Biochemist: The target is a DUF4398 domain-containing protein from Gammaproteobacteria. Its site is a long helical surface where greasy side chains lie among charges and amides. How does a binder cover the former without stranding the latter away from water?

The target sequence is: MSRKSPGSLIAMICLLSACGQAAAPPGPEMARLQQSVLQKQEELLQIHLDLDSAALEIAEAEQMAQSGNCSGAEFHAAESYRMLRKADDSILELGTELQALFNLDSGRSGRK

The starting minibinder, 64 residues long, is: DEEMEELAKDAQEAWEELSKAMSEFEESGGDIEDIKEIISKVKKALEQLMEAAGPLLAYLSSLV

The two are predicted to dock like this:
Amino acid sequence: MSRKSPGSLIAMICLLSACGQAAAPPGPEMARLQQSVLQKQEELLQIHLDLDSAALEIAEAEQMAQSGNCSGAEFHAAESYRMLRKADDSILELGTELQALFNLDSGRSGRK
Amino acid sequence: DEEMEELAKDAQEAWEELSKAMSEFEESGGDIEDIKEIISKVKKALEQLMEAAGPLLAYLSSLV
Repeated sequence: MSRKSPGSLIAMICLLSACGQAAAPPGPEMARLQQSVLQKQEELLQIHLDLDSAALEIAEAEQMAQSGNCSGAEFHAAESYRMLRKADDSILELGTELQALFNLDSGRSGRK
Repeated sequence: DEEMEELAKDAQEAWEELSKAMSEFEESGGDIEDIKEIISKVKKALEQLMEAAGPLLAYLSSLV
């Protein structure tokens, strides 16, 4: 693949469509890209679920604090914080991978 | 390709909003009301990222 593709992604799309990509299995590089794309979608969904759980935990902490259960409030607030930290680590790693993935067609230097 | 470039820009902006919301979490004093608001902002930004990244990922898959 050249460092800079004239015609960019439009030319790539037309070429792949005209070649009848569906008539042959994708090459190893394309199969790997497709797998990675599907995995990233799943990881985004999992992060969303972790944030939902964090929201439930902080709401529980609030209810316990209002009822005077300080030990329970502290536990659930710590759980919410941990889930936010897990999500933050996952988001940072996934975001870097997504940016790299979306720059593949701009060559090695990336077009950000 | 203008459509893909626009989707990538939307995903970049959503990522930046998400990072900003997480920075606000780190600066928060741990107040429950603040944490609730930060979680809401982070979820909203993540949903925007998924919405932009979904079509991009589907588009890339269609090239196979």

Structural biologist: It lays two helices along that surface. Every structure and binding outcome we discuss is computed, not measured. Each binder mutant is compared with the reference, the best design so far.

Biochemist: What do K43M, L57S and V64L do together?

Structural biologist: The predicted effect is neutral, so the reference stays. M43 gives up a salt bridge to target D52, and S57 loses leucine's packing against target V37, Q41 and F102. New contacts, including M43 with target H48 and L64 with target Q34, may compensate.

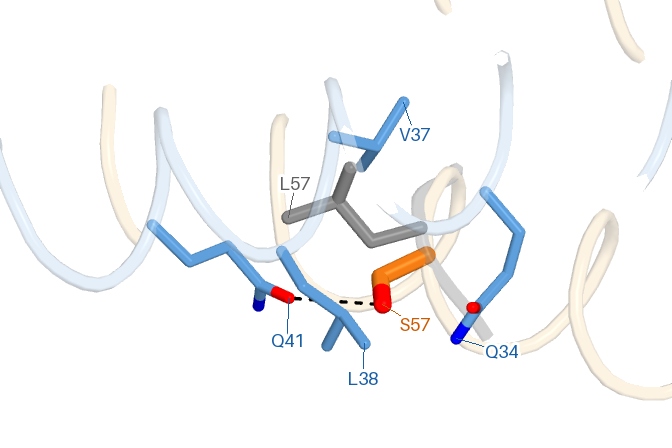
L57S near target Q34, V37, L38 and Q41, with the old binder overlaid on the new pose (old side chain gray, new orange, target residues blue). Dashes in these pictures mark polar contacts in a single prediction; only those that persist from model to model count as bonds in the text.

Biochemist: And W15V, in the first helix?

Structural biologist: It is a poorer predicted binder. W15 lies against target I91 and G95, and the mutant cannot be placed reliably. Glycine probably leaves a hollow that an indole ring covers and valine cannot.

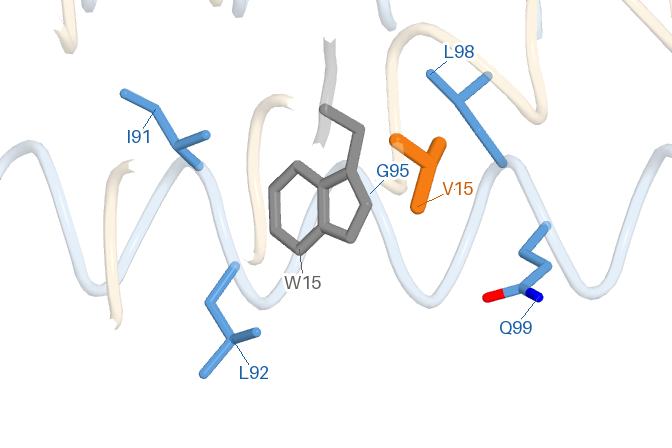
W15V with target I91, L92, G95, L98 and Q99.

Biochemist: What about Q12M, M50E and L60I?

Structural biologist: This mutant is predicted to bind far more tightly and becomes the reference. Where Q12 has no steady partner, M12 meets target L98 and Q99. E50 still touches target L44 and takes over from binder E47 in hydrogen bonding to target H48. I60 keeps target F102 and adds L33 and Q34. The binder also shifts, bringing its M4 and A8 onto target F102. No single mutation can take the credit.

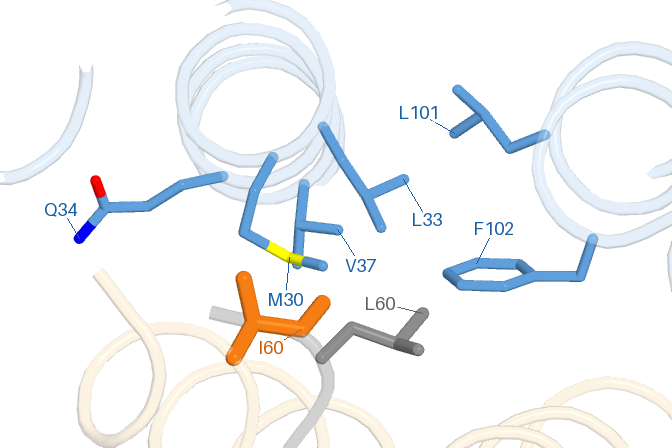
L60I among target M30, L33, Q34, V37 and F102.

Biochemist: How do I39Y, V42M and L46Q fare in the second helix?

Structural biologist: The predicted effect is strongly negative. The original residues cover a mostly nonpolar stretch including target I47, L51, A55 and L84. Their replacements still touch it, and Q46 hydrogen bonds to target H48, but the binder moves and its M22 leaves target I91. Added bulk and polarity may spoil a close fit.

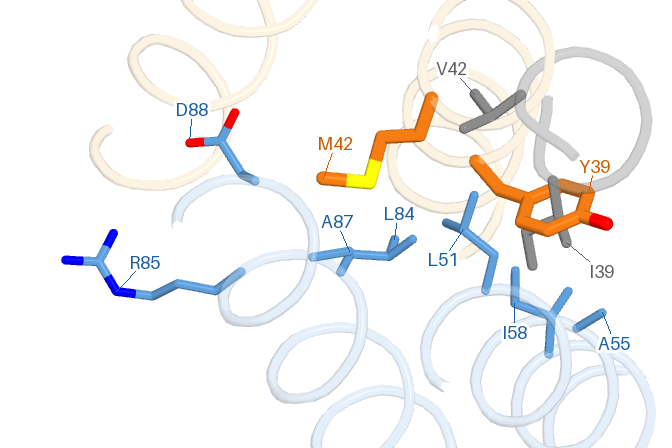
I39Y and V42M with target L51, A55, I58, L84 and D88.

Biochemist: And I60V, L63V and V64F at the C-terminus?

Structural biologist: They are predicted to diminish binding greatly. V60 loses target L33 and F102, V63 loses target M30, and F64 trades target M30 for P26. The valines seem too short to cover this hydrophobic patch.

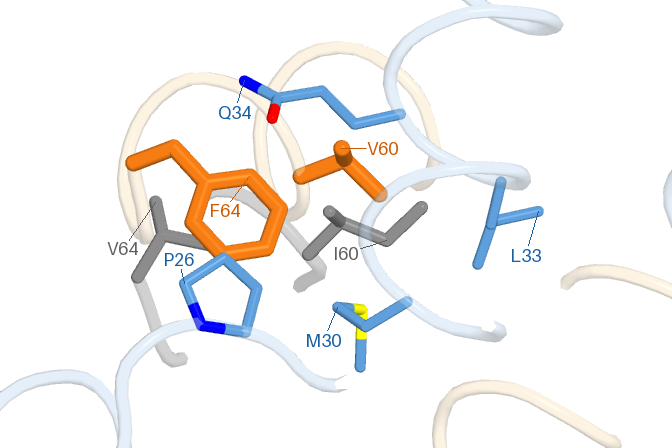
I60V and V64F near target P26, M30, L33 and Q34, with the old binder overlaid on the new pose.

Biochemist: What happens with M4K, I32E and K36G?

Structural biologist: The mutant is a far poorer predicted binder, with no dependable placement. In the reference, M4 touches target M30, L33 and F102, I32 touches target I58, A61 and E62, and K36 pairs with that glutamate. Charging two greasy positions while deleting a salt bridge plausibly harms both ends of the interface.

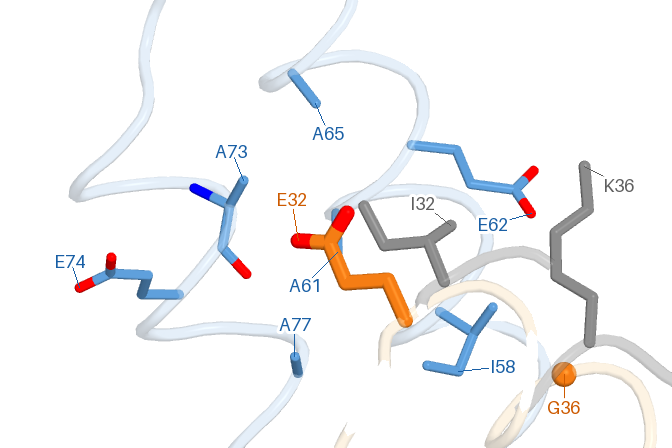
I32E and K36G with target I58, A61, E62 and A65.

Biochemist: What does A8K do alone?

Structural biologist: That mutant is predicted to bind much more weakly. Lysine keeps alanine's contact with target F102 and gains a salt bridge to target D105, yet binder M4 loses target L33 and F102. An ion pair apparently cannot repay the disturbed packing next door.

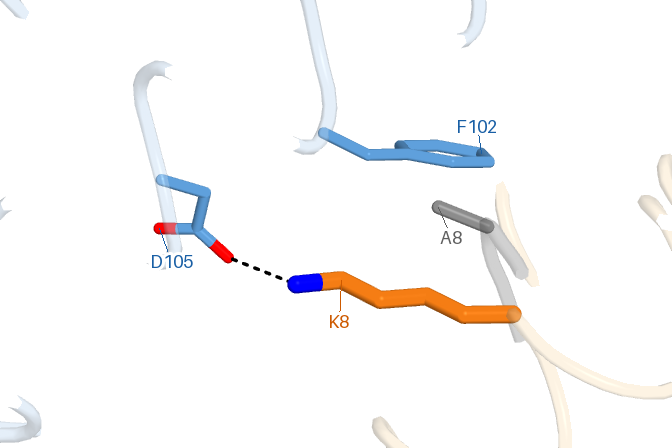
A8K beside target F102 and D105.

Biochemist: And E5D, A8D and L18R?

Structural biologist: Their predicted effect is sharply negative. Position 5 has no lasting contact either way. D8 leaves target F102 to hydrogen bond with Q99, while R18 keeps target I91 and pairs with D88. The binder shifts and its M12 loses target L98 and Q99, so the polar gains may cost more valuable packing.

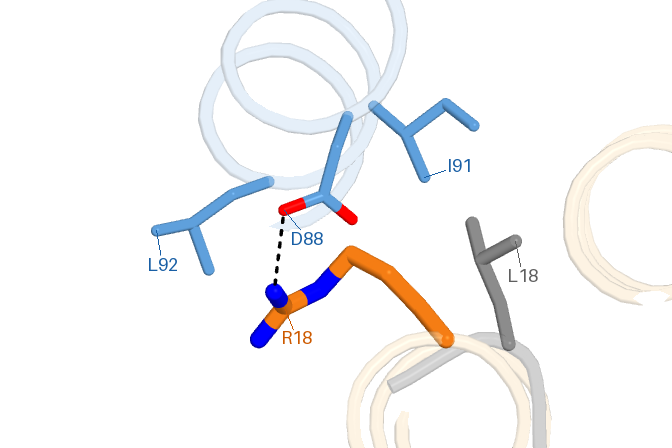
L18R near target D88, I91 and L92, with the old binder overlaid on the new pose.

Biochemist: How about I35L, V42G and L46N?

Structural biologist: These are predicted to diminish binding severely. L35 adds target A77 and Y81, but G42 only grazes target L51, where valine sits snugly, and N46 puts an amide against target I47 and L51. The pose changes too. Lost hydrophobic burial is a likely cause, and glycine also tends to destabilize helices.

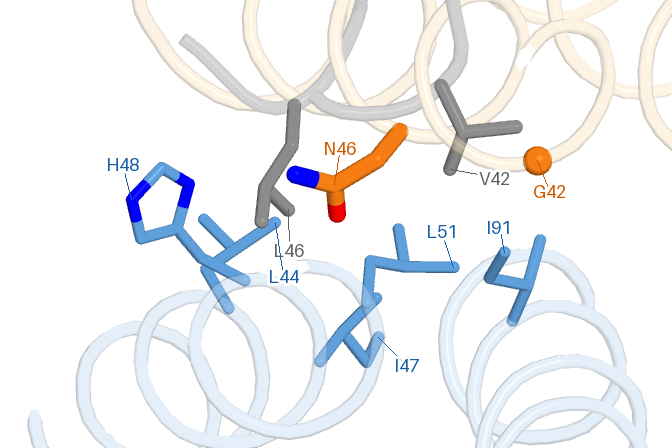
L46N and V42G with target L44, I47, H48, L51 and I91.

Biochemist: What of A8S, G29A and E50Y?

Structural biologist: This is a much poorer predicted binder, and its position on the target is uncertain. Tyrosine replaces the carboxylate that bonds to target H48, and serine adds polarity where alanine meets target F102. G29 is a loop residue without a steady partner. Their shares of the loss cannot be separated.

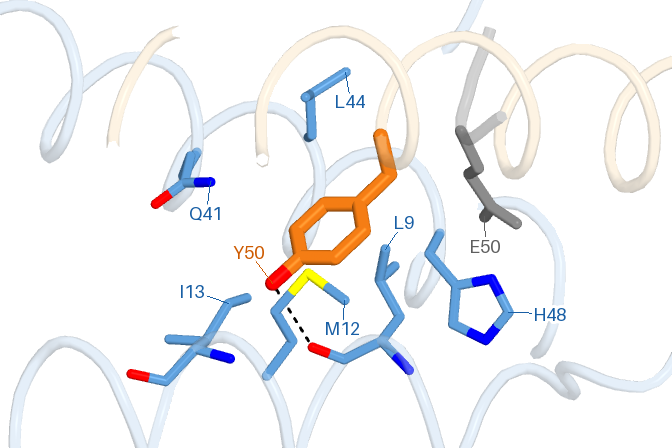
E50Y with target residues including Q41, L44 and H48.

Biochemist: And L18Y, I32F and E33Q?

Structural biologist: The predicted effect is heavily negative, and no trustworthy pose emerges. E33Q should ease repulsion from target E62, but aromatic rings may not fit where L18 meets target I91 and I32 meets target I58 and A61.

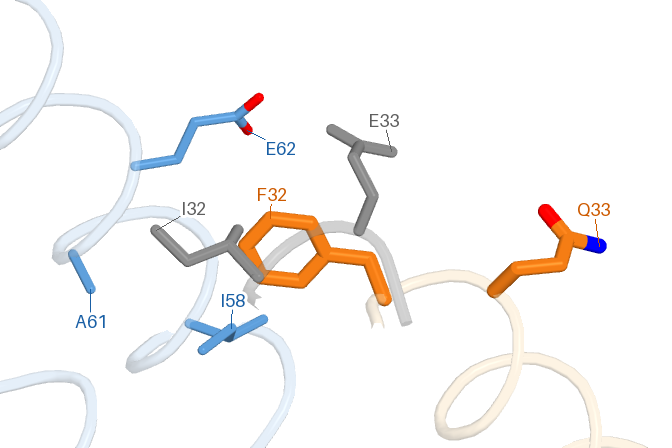
I32F and E33Q near target I58, A61 and E62, with the mutant overlaid on the earlier pose.

Biochemist: What comes of E26D, I35L and L57W?

Structural biologist: They are predicted to boost binding, and all three enter the reference. D26, like the glutamate, pairs with target R85 while lying near D88. L35 keeps target I58 and adds Y81. W57 keeps target V37 and exchanges L38 for Q41 and L44. The backbones of binder I60 and L63 also gain hydrogen bonds to target Q34. Broader coverage may help, though no mutation is isolated.

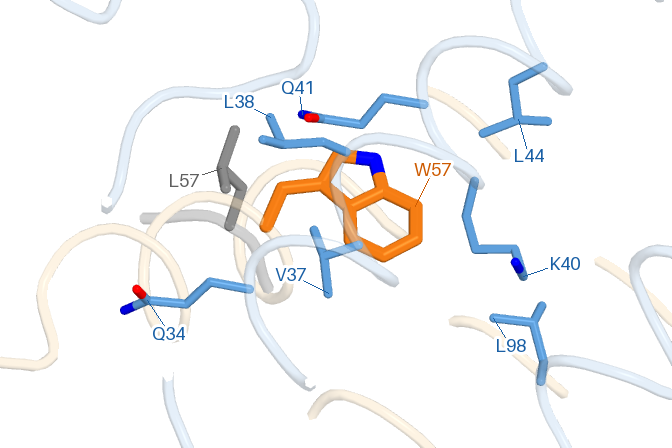
L57W with target Q34, V37, L38, Q41 and L44.

Biochemist: How does A8K behave in this background?

Structural biologist: Again the mutant is predicted to bind far more weakly. Alanine touches target F102 and L104, whereas lysine keeps F102 and pairs with target D105. Binder M4 once more loses target F102, suggesting that position 8 must leave room for its neighbors.

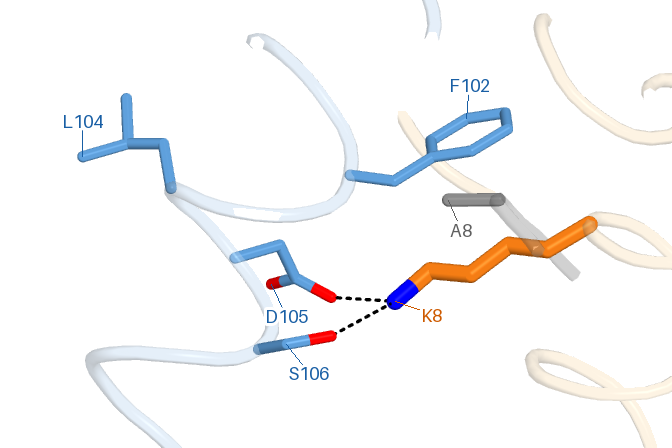
A8K beside target F102, L104, D105 and S106.

Biochemist: And S19L, in the first helix?

Structural biologist: Its predicted effect is strongly negative. Leucine rests on target L92, which serine only brushes. Elsewhere, binder M12 trades target G95 and L104 for L98, and binder I60 loses its backbone bond to target Q34. These changes do not readily explain so large a loss.

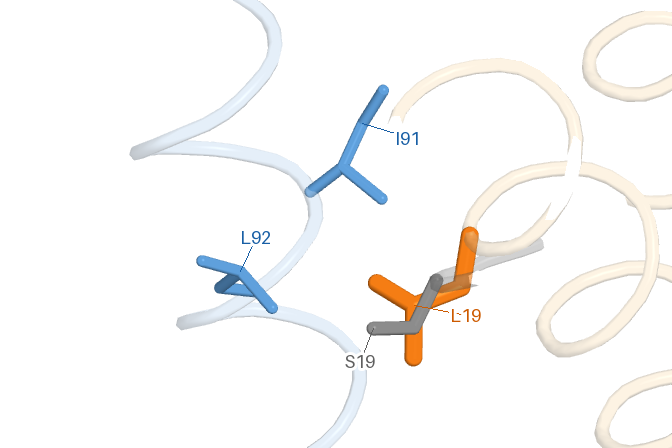
S19L beside target I91 and L92.

Biochemist: What does I39R do?

Structural biologist: It is predicted to diminish binding. Arginine forms a salt bridge with target D52 and a hydrogen bond to the backbone of target L51, but gives up isoleucine's contacts with target A54 and I58. As the tyrosine mutant also suggests, a compact hydrophobe seems better suited here.

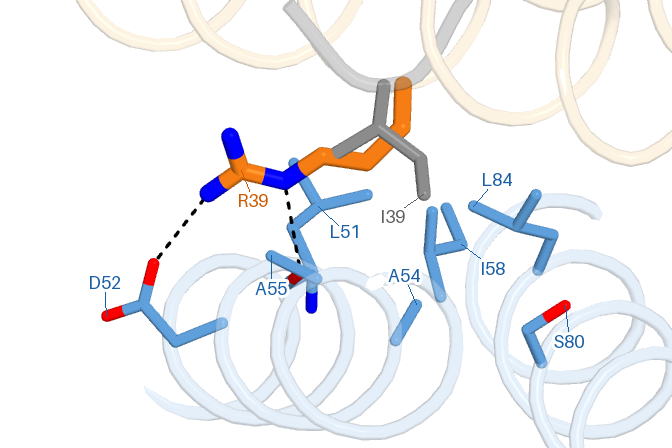
I39R among target L51, D52, A54, A55, I58 and L84.

Biochemist: What about L49G, L56V and L63D?

Structural biologist: That makes a far poorer predicted binder. The leucines cover target L44, F102 and M30, respectively. In the shifted complex, G49 and D63 have no stable partners and V56 merely skims target L98. Stripping three hydrophobic contacts probably loosens the second helix's hold.

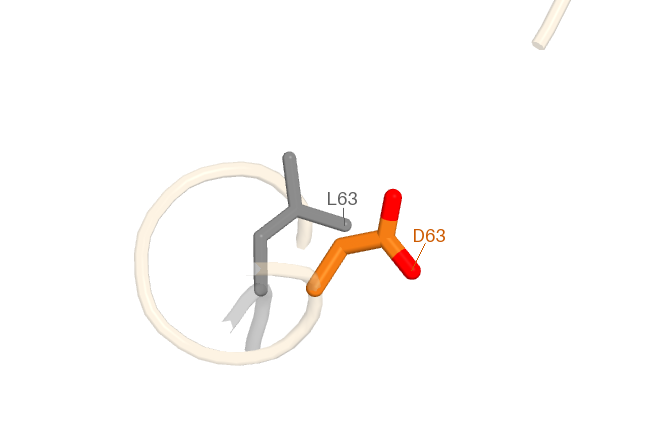
L63D, with the old binder overlaid on the new pose and no target residue near enough to draw.

Biochemist: And W57S?

Structural biologist: The predicted effect is positive, and this mutant becomes the reference. Serine replaces the ring's packing against target V37, Q41 and L44 with a hydrogen bond to Q41. Binder S61 now bonds to target Q34 in place of the two backbone bonds, and binder M4 and V64 gain target M30. A small polar residue may let this end settle better. Serine also appears here in the neutral triple mutant, where the other mutations or the different background could mask a benefit.

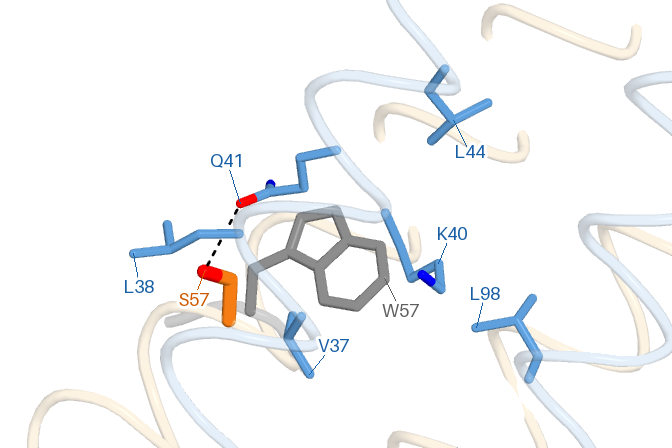
W57S with target V37, L38, K40, Q41, L44 and L98.

Biochemist: Which design is best overall?

Structural biologist: That one, carrying Q12M, E26D, I35L, M50E, L57S and L60I. It is a far better predicted binder than the start, with a confidently modelled interface.

Its sequence is: DEEMEELAKDAMEAWEELSKAMSEFDESGGDIEDLKEIISKVKKALEQLEEAAGPLSAYISSLV

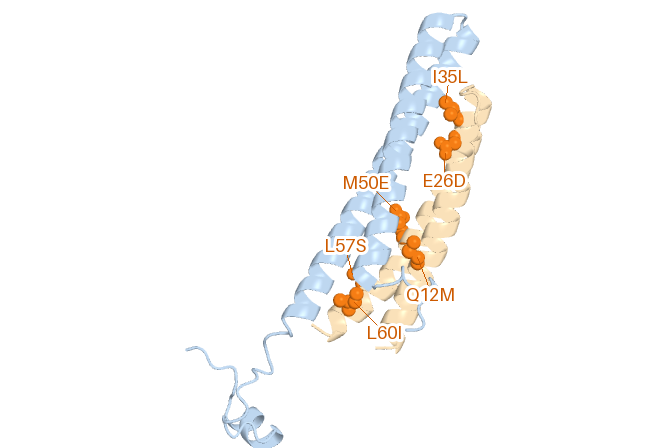
The whole final complex, with the target pale blue, the binder pale orange and side chains that differ from the start as orange spheres.

Biochemist: So what does this target want from a binder?

Structural biologist: The predictions favor a long, closely fitted hydrophobic face, although many positions are only tested in groups. At one end, binder M4, a small A8, L56, I60 and L63 cover the patch around target M30, L33 and F102, with binder M12 alongside. The large ring of W15 and the aliphatic L18 lie on target I91. Along the second helix, aliphatic side chains at 32, 35, 39, 42, 46 and 49 follow the stripe through target I58, L51 and L44.

Polar groups are favored where they find a partner while leaving that face intact: binder E50 with target H48, binder S57 with target Q41, and binder K36 with target E62. The predictions argue against shrinking the hydrophobic anchors, crowding aliphatic positions with rings, placing leucine at 19, or gaining salt bridges at 8, 18 or 39 at the expense of packing.